# Reshaping a three-helix contact surface on a trafficking protein particle complex subunit

The target was a trafficking protein particle complex subunit from Endopterygota, possibly one domain of it; such complexes help tether vesicles during membrane traffic. The binder was a 67-residue minibinder. Every structure and every verdict on binding below was computed, and nothing was measured.

Target sequence: MIYNFYIFDKQGNLLYYQEWTRLKQSGITCEEEAKLMYGMIYSMKSFVNKISPTDIRDGYMHYKTNKNALHILETSSGLKFVMNTDTASTGIKDFMNQFYLKIWLEYVVKNPFCLPEKPITSELFKAKCDEFIKQSTFYGGIKSI

Starting binder sequence: NSSISEEDVEEMSKVFLMMAKSLGLSDDLLDEFEELLKTPEFQEHIRKILKTYGKRLIEFFKDFFNN

The two are predicted to dock like this:
Amino acid sequence: MIYNFYIFDKQGNLLYYQEWTRLKQSGITCEEEAKLMYGMIYSMKSFVNKISPTDIRDGYMHYKTNKNALHILETSSGLKFVMNTDTASTGIKDFMNQFYLKIWLEYVVKNPFCLPEKPITSELFKAKCDEFIKQSTFYGGIKSI
Amino acid sequence: NSSISEEDVEEMSKVFLMMAKSLGLSDDLLDEFEELLKTPEFQEHIRKILKTYGKRLIEFFKDFFNN
């Protein structure tokens, strides 16, 4: 199950946020929570790369805990796509790559009204993002019989 | 408001070590990482991180990895 989704630019500015499930109230604004999320991702990348330099040719990383998983896809331009999921979700790497190709390129990169380094306000992008998640195996916690 | 103490840096260093253990790094890599965390360069980097993102980052990290 995908709980939420962040898009950050290369400077750490929040370009997009969507949430499908919230497990825990934070008591802070969405903007402050996103800043802390980016700070954690930046910190993890900064230190982990020093001691275990993996040749990450596809820009994908994940960090799994006993309760959830954090998935990060970094593009060549320095964008970061960040999904928080449960620990049981598999194939999130391929799903995030398909999001980049099918949703990001089509509805953001090719959209002349999407401004660089500005929050994404396109209702079409929001609808396509929501549809992409909701049509996946990662939405709704539904165990098909 | 943004005064980062020695205790804050030490606490964040413990959080980074906890993160590295949860990622399943080998004992040799964990020893190397623990030594890197003690260097002045990394301690100053931790100060900059906490100054940029706030001391609340320490608890945010703990909540993520201790949940």
């Amino acid at each position: 199950m995908i709980y939420n989704f962040y898009i950050f630019d290369k400077q750490g500015n929040l370009l997009y946020y969507q949430e499908w499930t919230r497990l825990k109230q934070s008591g802070i604004t969405c903007e402050e929570e996103a800043k802390l999320m980016y700070g954690m991702i930046y910190s993890m990348k900064s230190f982990v790369n020093k001691i275990s330099p993996t040749d990450i040719r596809d820009g994908y990383m994940h960090y799994k805990t006993n309760k959830n998983a954090l998935h990060i896809l970094e593009t060549s331009s320095g964008l970061k796509f960040v999904m928080n999921t449960d620990t049981a979700s598999t194939g999130i790497k391929d799903f995030m790559n398909q999001f980049y190709l099918k949703i990001w390129l089509e509805y953001v990169v090719k959209n002349p009204f999407c401004l660089p380094e500005k929050p994404i306000t396109s209702e079409l992008f929001k609808a396509k993002c929501d549809e992409f998640i909701k049509q996946s195996t990662f939405y709704g916690g539904i165990k098909s019989i | 408001n943004s005064s980062i103490s020695e205790e804050d840096v030490e606490e964040m260093s413990k959080v980074f070590l906890m993160m590295a253990k949860s990622l399943g790094l080998s004992d040799d890599l964990l020893d190397e990482f623990e030594e890197l965390l003690k260097t002045p360069e990394f301690q100053e980097h931790i100060r900059k991180i906490l100054k940029t993102y706030g001391k609340r980052l320490i608890e945010f990290f703990k909540d993520f990895f201790n949940n």

The target's site was mostly helical, running from Glu32 to Ile51, with a neighbouring strand around Tyr63 and loop residues such as Lys24 and Ser52. Its greasy landmarks were Leu36, Met40, Phe47 and Ile51, with charged residues such as Glu32 and Lys35 among them. The starting binder covered it with Phe33 of helix 2, His45 and Tyr53 of helix 3, and Phe60 and Phe61 of helix 4, among others.

Mutations, written with "p.", are always in the binder. Each was made on the running best, which at first was the starting design.

## Step 1: p.Leu29Arg with p.Asp63Pro

The predicted effect on affinity of p.Leu29Arg with p.Asp63Pro was strongly detrimental, so the running best stayed. Leu29, in helix 2, had only grazed the target's Ile51; Arg29 hydrogen-bonded to Ser52 and to the backbone of Ile51. In helix 4, Asp63 had lightly touched Lys24, and Pro63 did little more. Proline fits poorly inside a helix, which may have outweighed the new hydrogen bonds, but the two mutations were not separated.

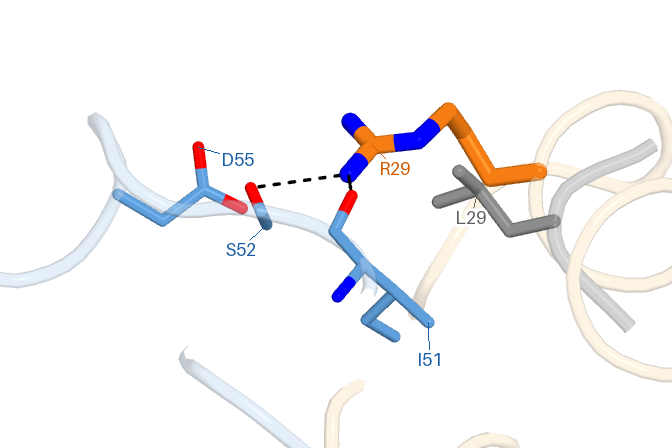
Close-up of p.Leu29Arg, old side chain gray and new one orange, with target residues Ile51, Ser52 and Asp55 in blue. These views use one predicted model apiece and draw its polar contacts as dashes; some don't hold up in repeat predictions, and the text doesn't count them.

## Step 2: p.Leu23Ile

The predicted outcome of p.Leu23Ile was no real change in binding to the target, and the running best stayed. Leu23, in helix 1, had packed against the target's Tyr63. Ile23 lost that contact and only brushed Lys64. Leucine and isoleucine are similarly greasy and similar in size, which may be why so little changed.

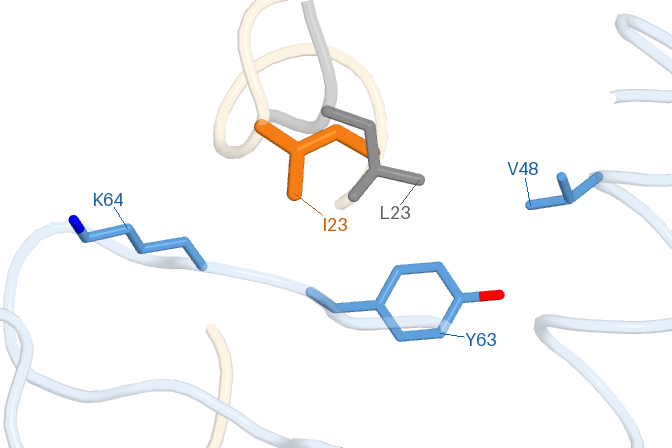
Close-up of p.Leu23Ile with target residues Val48, Tyr63 and Lys64.

## Step 3: p.Arg56Trp with p.Phe60Ile

The complex formed by the target and the binder bearing p.Arg56Trp and p.Phe60Ile was predicted to be much looser than with the running best, which was kept. Both positions lie in helix 4. Arg56 had rested on the target's Leu36, and Phe60 on Leu36, Met37 and Met40. The model placed the new binder too uncertainly for its contacts to be read, so this step could not say which mutation did the harm.

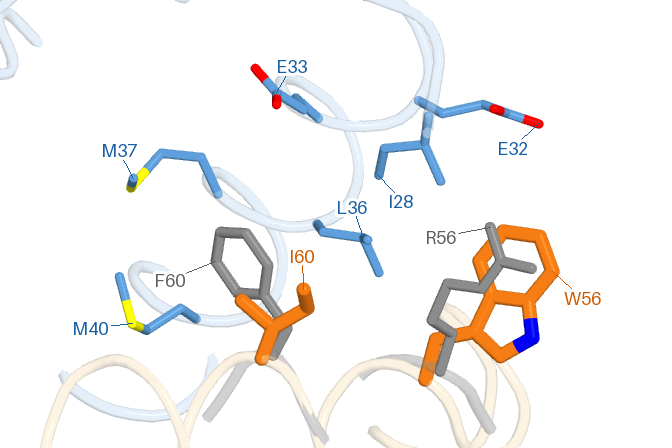
Close-up of p.Phe60Ile and p.Arg56Trp with target residues Ile28, Glu32, Glu33, Leu36, Met37 and Met40.

## Step 4: p.Phe60Ile

The predicted effect on affinity of p.Phe60Ile alone was strongly detrimental, and the running best stayed. Ile60 kept its contact with the target's Leu36 but lost Met37 and Met40. Farther away, Leu25 came off Ile51 and Ile49 came off Tyr42. The likely reason is size: isoleucine is smaller than the phenyl ring it replaced and covered less of this greasy patch.

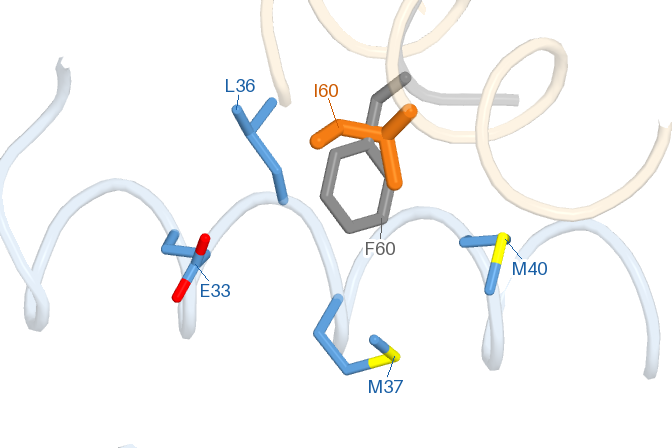
Close-up of p.Phe60Ile with target residues Glu33, Leu36, Met37 and Met40.

## Step 5: p.Leu36Ile with p.His45Met

The predicted outcome of p.Leu36Ile with p.His45Met was no real change in binding to the target, and the running best stayed. The binder's Leu36, in helix 2, had barely reached the target's Ile51, and Ile36 made no lasting contact. In helix 3, His45 had packed on Tyr42 and Phe47 and hydrogen-bonded to Ser46; Met45 kept only packing on Ser46. The contacts do not explain why these losses came at no visible cost.

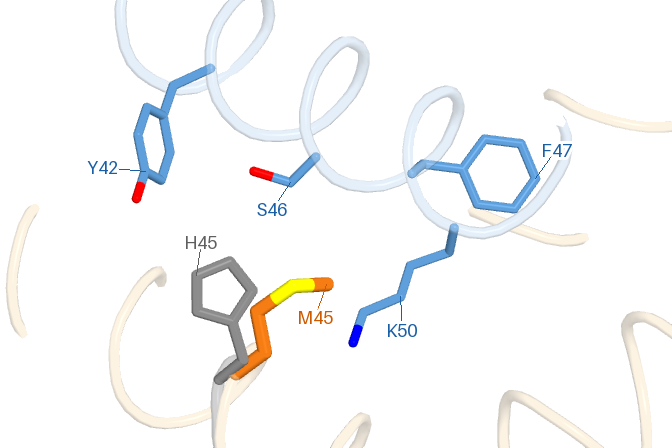
Close-up of p.His45Met with target residues Tyr42, Ser46, Phe47 and Lys50.

## Step 6: p.Tyr53Glu

The complex formed by the target and the binder bearing p.Tyr53Glu was predicted to be much looser than with the running best, which was kept. Tyr53, in helix 3, had lain across the target's Lys35, Tyr38 and Gly39. With Glu53 the model no longer settled on a trustworthy placement. Glutamate could in principle have paired with the positive charge of Lys35, but it lacks an aromatic ring, and losing that packing surface probably mattered more.

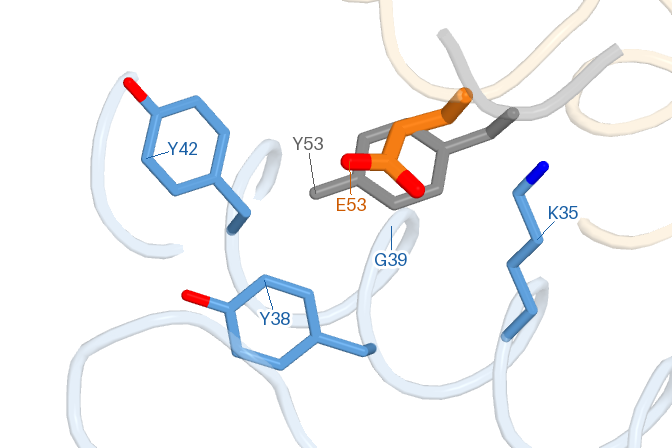
Close-up of p.Tyr53Glu with target residues Lys35, Tyr38, Gly39 and Tyr42.

## Step 7: p.Leu29Glu with p.Phe33Leu

The predicted effect on affinity of p.Leu29Glu with p.Phe33Leu was beneficial, and this design became the running best. In helix 2, Glu29 packed on the target's Ile51 and hydrogen-bonded to Ser52, where Leu29 had only grazed Ile51. Leu33 kept Phe33's contact with Ile51 but gave up Phe47. The binder's Glu32 and Leu36 also came to rest on Ile51. A polar side chain plausibly suits the edge near Ser52, though the pair's gain cannot be assigned to either mutation.

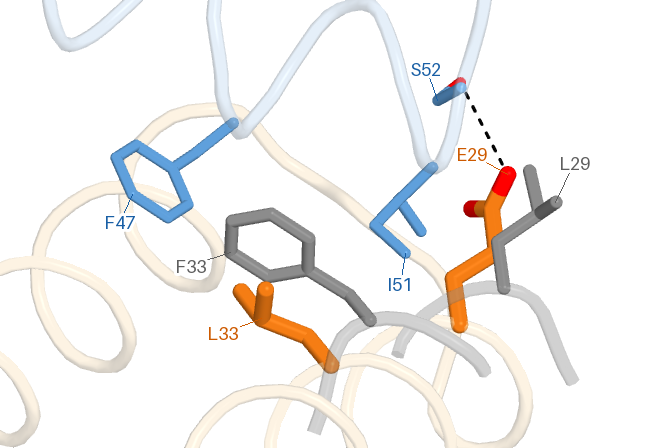
Close-up of p.Phe33Leu and p.Leu29Glu with target residues Phe47, Ile51 and Ser52.

## Step 8: p.Phe61Ile

The predicted outcome of p.Phe61Ile was a gain in binding to the target, and this design became the running best. Phe61, in helix 4, had packed on the target's Met40, Ser43 and Met44; Ile61 kept only Met40. Meanwhile, the cover over Phe47 changed hands: Leu37, Phe42 and His45 let go, while Met19, Ala20 and Leu23 of helix 1 moved in. That new cover may have compensated for the smaller side chain, but the contacts do not prove it.

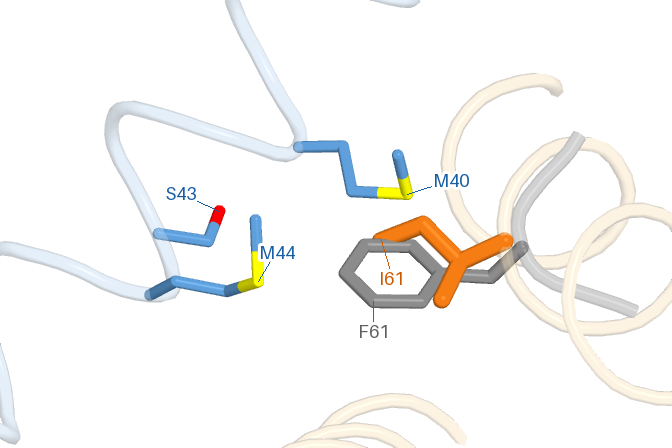
Close-up of p.Phe61Ile with target residues Met40, Ser43 and Met44.

## Step 9: p.Met19Ala with p.Glu29Gln

The complex formed by the target and the binder bearing p.Met19Ala and p.Glu29Gln was predicted to be no different from the running best, which was kept. In helix 1, Met19 had touched the target's Met44 and Phe47, and Ala19 held only Met44. In helix 2, Gln29 packed on Ile51 but lost Glu29's hydrogen bond to Ser52. Leu37 and Phe42 returned to Phe47 as Ala20 and Leu23 left it, an exchange that may have balanced the account.

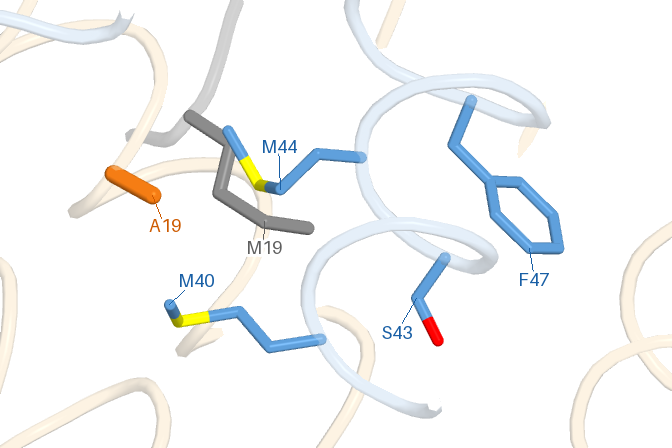
Close-up of p.Met19Ala with target residues Met40, Ser43, Met44 and Phe47.

## Step 10: p.Arg56Gly

No effect on affinity was expected from p.Arg56Gly, and the running best stayed. In the running best, Arg56 of helix 4 formed a salt bridge with the target's Glu32. Gly56, with no side chain to offer, merely grazed Leu36. Charged groups must shed water to pair, so a salt bridge can contribute little overall; that may have been the case here.

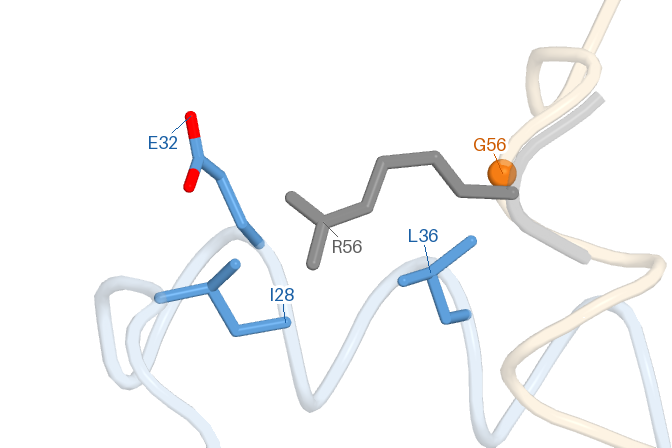
Close-up of p.Arg56Gly with target residues Ile28, Glu32 and Leu36.

## Step 11: p.Glu32Val with p.Leu33Asp

The predicted outcome of p.Glu32Val with p.Leu33Asp was a loss of binding to the target, and the running best stayed. Both positions are in helix 2. Val32 packed on the target's Phe47, whereas Glu32 had packed on Ile51. Leu33 had touched both of those residues, and Asp33 held neither steadily. A negative charge is a poor match for such greasy neighbours, a likely reason for the loss, although the mutations were tried only together.

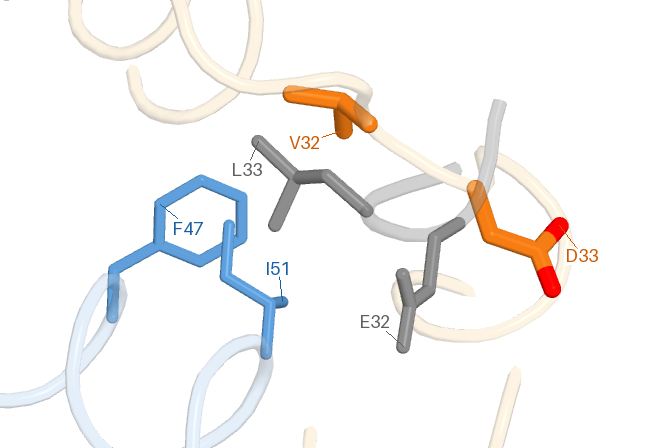
Close-up of p.Glu32Val and p.Leu33Asp, the old binder laid onto the new pose, with target residues Phe47 and Ile51.

## Step 12: p.Thr52Glu with p.Leu57Tyr

The complex formed by the target and the binder bearing p.Thr52Glu and p.Leu57Tyr was predicted to be much looser than with the running best, which was kept. In helix 3, residue 52 held the target's Lys35 through its own backbone before and after. In helix 4, Tyr57 kept Leu57's packing on Leu36, Gly39 and Met40, and its side chain added hydrogen bonds to Ser43 and to the backbone of Gly39 and Met40. Helix 1 lost its hold on Phe47, but the contacts do not account for so large a drop.

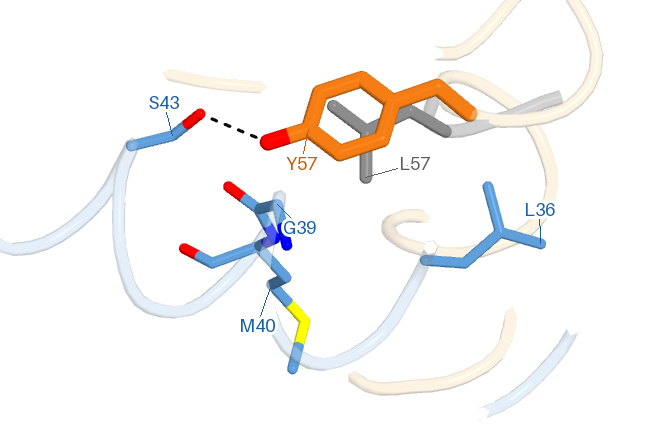
Close-up of p.Leu57Tyr with target residues Leu36, Gly39, Met40 and Ser43.

## Step 13: p.Ile61Leu

The predicted effect on affinity of p.Ile61Leu was strongly detrimental, and the running best stayed. Leu61 packed on the target's Met40, just as Ile61 had. Elsewhere, Leu23 left Phe47, while Tyr53 gained Tyr42 and Arg56 gained Leu36. The two side chains are equally greasy and nearly equal in size, differing in where they branch, so shape may matter here; the contacts alone do not explain the result.

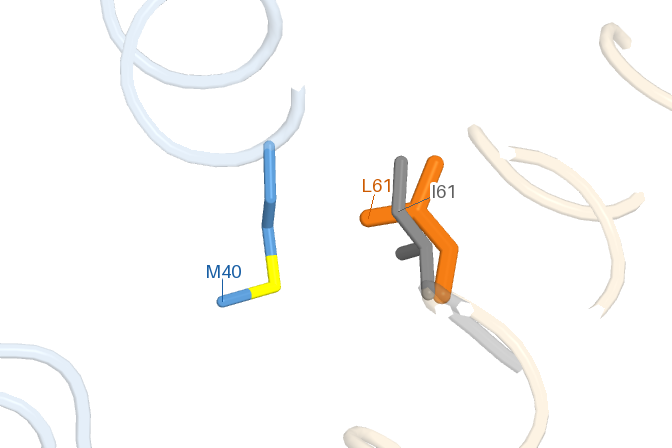
Close-up of p.Ile61Leu with target residue Met40.

## Step 14: p.Arg56Trp with p.Asp63Tyr

The predicted outcome of p.Arg56Trp with p.Asp63Tyr was a large loss of binding to the target, and the running best stayed. In helix 4, Trp56 packed on the target's Leu36 but gave up Arg56's salt bridge with Glu32. Tyr63 packed on Lys24 and hydrogen-bonded to its backbone, where Asp63 had barely reached it. The contacts do not show why the pair fared so badly, or which mutation was responsible.

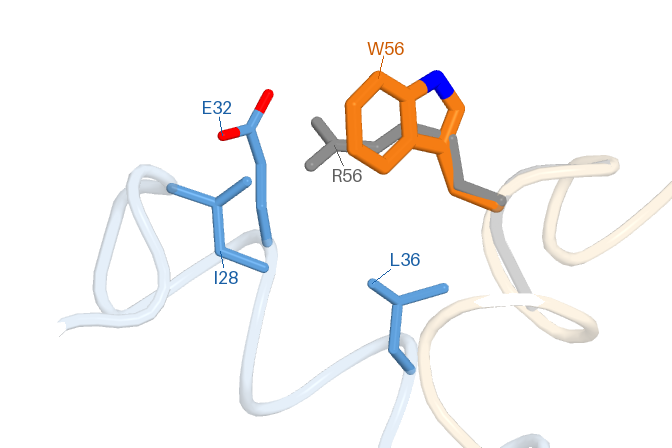
Close-up of p.Arg56Trp with target residues Ile28, Glu32 and Leu36.

## Step 15: p.Leu25Tyr with p.Asn67Asp

The complex formed by the target and the binder bearing p.Leu25Tyr and p.Asn67Asp was predicted to be no different from the running best, which was kept. In a loop, Tyr25 packed on the target's Phe47, Ile51 and Ser52, the first two only grazed by Leu25. Near the binder's end, Asp67 formed a salt bridge with Lys67 and a hydrogen bond from its own backbone to Lys24; Asn67 had packed on Lys67. Leu23 lost Phe47, which may have offset these additions.

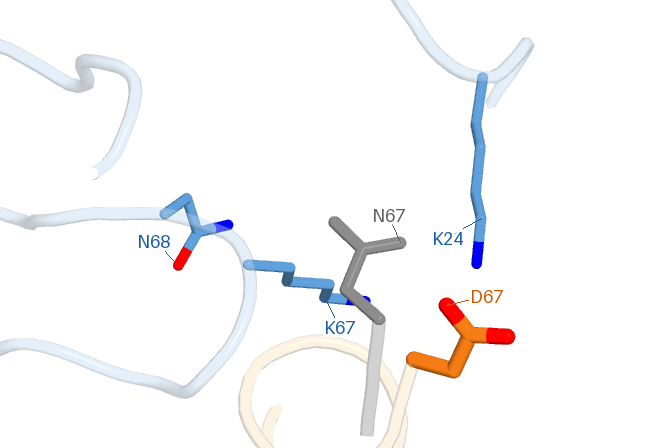
Close-up of p.Asn67Asp with target residues Lys24, Lys67 and Asn68.

## Step 16: p.Leu33Phe with p.Ile61Phe

The predicted effect on affinity of p.Leu33Phe with p.Ile61Phe, which restored the starting residues at both positions, was strongly detrimental. The running best stayed. Phe33 touched the target's Phe47 and Ile51, as Leu33 had. Phe61 regained Ser43 and Met44 alongside Met40. However, Glu29 lost its hydrogen bond to Ser52 and Glu32 its packing on Ile51. The larger rings may have disturbed helix 2's fit, though their effects were not separated.

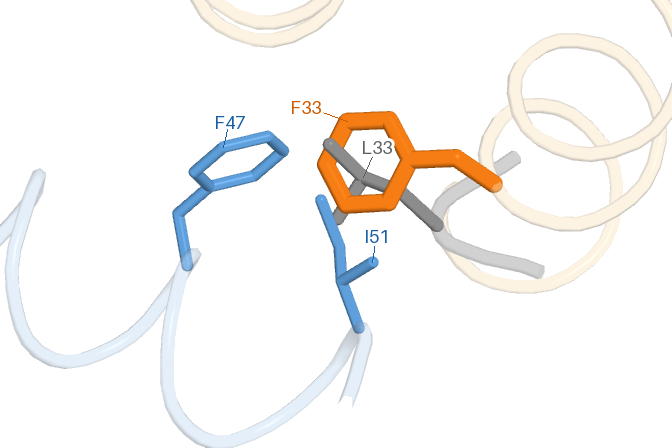
Close-up of p.Leu33Phe with target residues Phe47 and Ile51.

## Step 17: p.Met19Ala with p.Phe60Tyr

The predicted outcome of p.Met19Ala with p.Phe60Tyr was no real change in binding to the target, and the running best stayed. Tyr60 packed on the target's Leu36, Met37 and Met40, exactly as Phe60 had. Ala19 kept Met44 but lost Phe47, which Leu37 and Phe42 covered again while Ala20 and Leu23 withdrew. Tyrosine retains the aromatic ring, a probable reason that position 60 tolerated it.

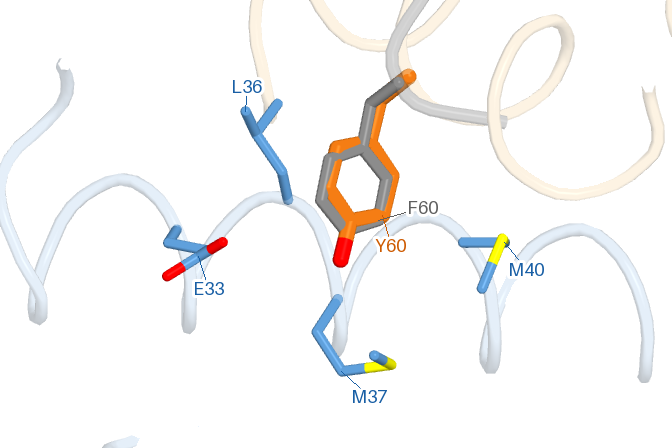
Close-up of p.Phe60Tyr with target residues Glu33, Leu36, Met37 and Met40.

## Step 18: p.Phe60Leu

The complex formed by the target and the binder bearing p.Phe60Leu was predicted to be much looser than with the running best, which was kept. Leu60 still packed on the target's Leu36 and Met40 but lost Met37. Arg56 gained Leu36, and Leu23 lost Phe47. Leucine is greasy but has no ring, so it probably filled this patch less completely.

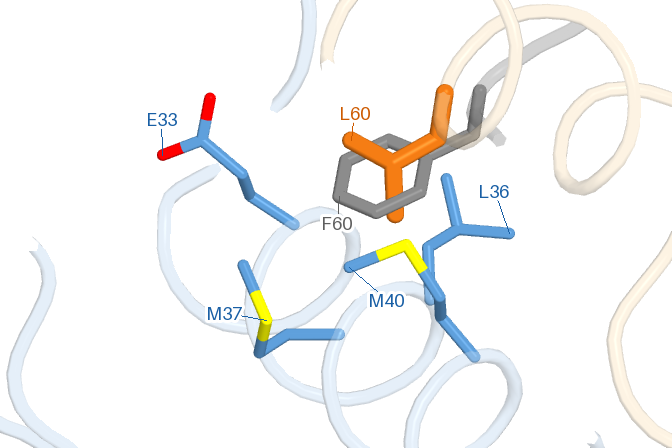
Close-up of p.Phe60Leu with target residues Glu33, Leu36, Met37 and Met40.

## The best design overall

The best design was the one from step 8, carrying p.Leu29Glu, p.Phe33Leu and p.Phe61Ile. It was predicted to bind far better than the starting design.

Final binder sequence: NSSISEEDVEEMSKVFLMMAKSLGLSDDELDELEELLKTPEFQEHIRKILKTYGKRLIEFIKDFFNN

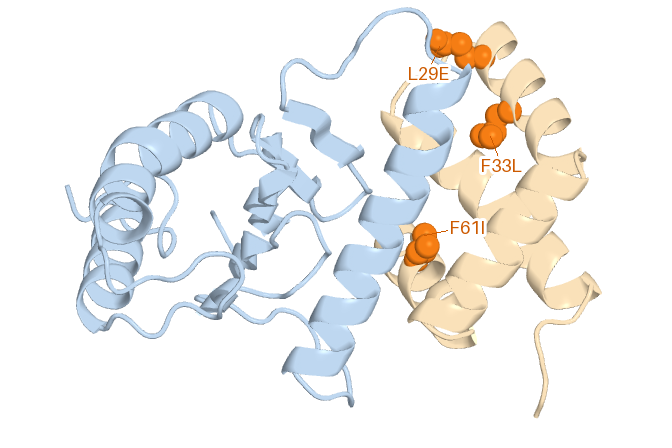
The whole final complex, target pale blue and binder pale orange, with the side chains that differ from the start as orange spheres.

## What this target wants from a binder

The predictions favor an aromatic side chain at binder position 60, over the target's Leu36, Met37 and Met40. Isoleucine and leucine each fared much worse there alone, while tyrosine was tolerated alongside p.Met19Ala. They also favor keeping Tyr53 over Lys35, Tyr38 and Gly39, and avoiding glutamate there.

At position 61, against Met40, they favor isoleucine over both phenylalanine and leucine, so neither greasiness nor a longer contact list is a sufficient guide. At position 33, near Phe47 and Ile51, leucine belongs to the best design and aspartate looks unwise, but every test there came with a second mutation. Glutamate at 29 can reach Ser52, yet glutamine appeared to serve as well when paired with p.Met19Ala.

Positions 19, 23 and 45 appeared forgiving in the changes tried, the first and last only in combination. Arg56 could become glycine without predicted cost, while both designs with tryptophan there did badly alongside other mutations. Proline at 63 and the pair of Glu52 and Tyr57 are best avoided, though their separate effects remain unknown. Above all, the predictions favor protecting the well-fitted greasy core before adding polar contacts at its edge, since several designs gained hydrogen bonds and were still predicted to bind worse.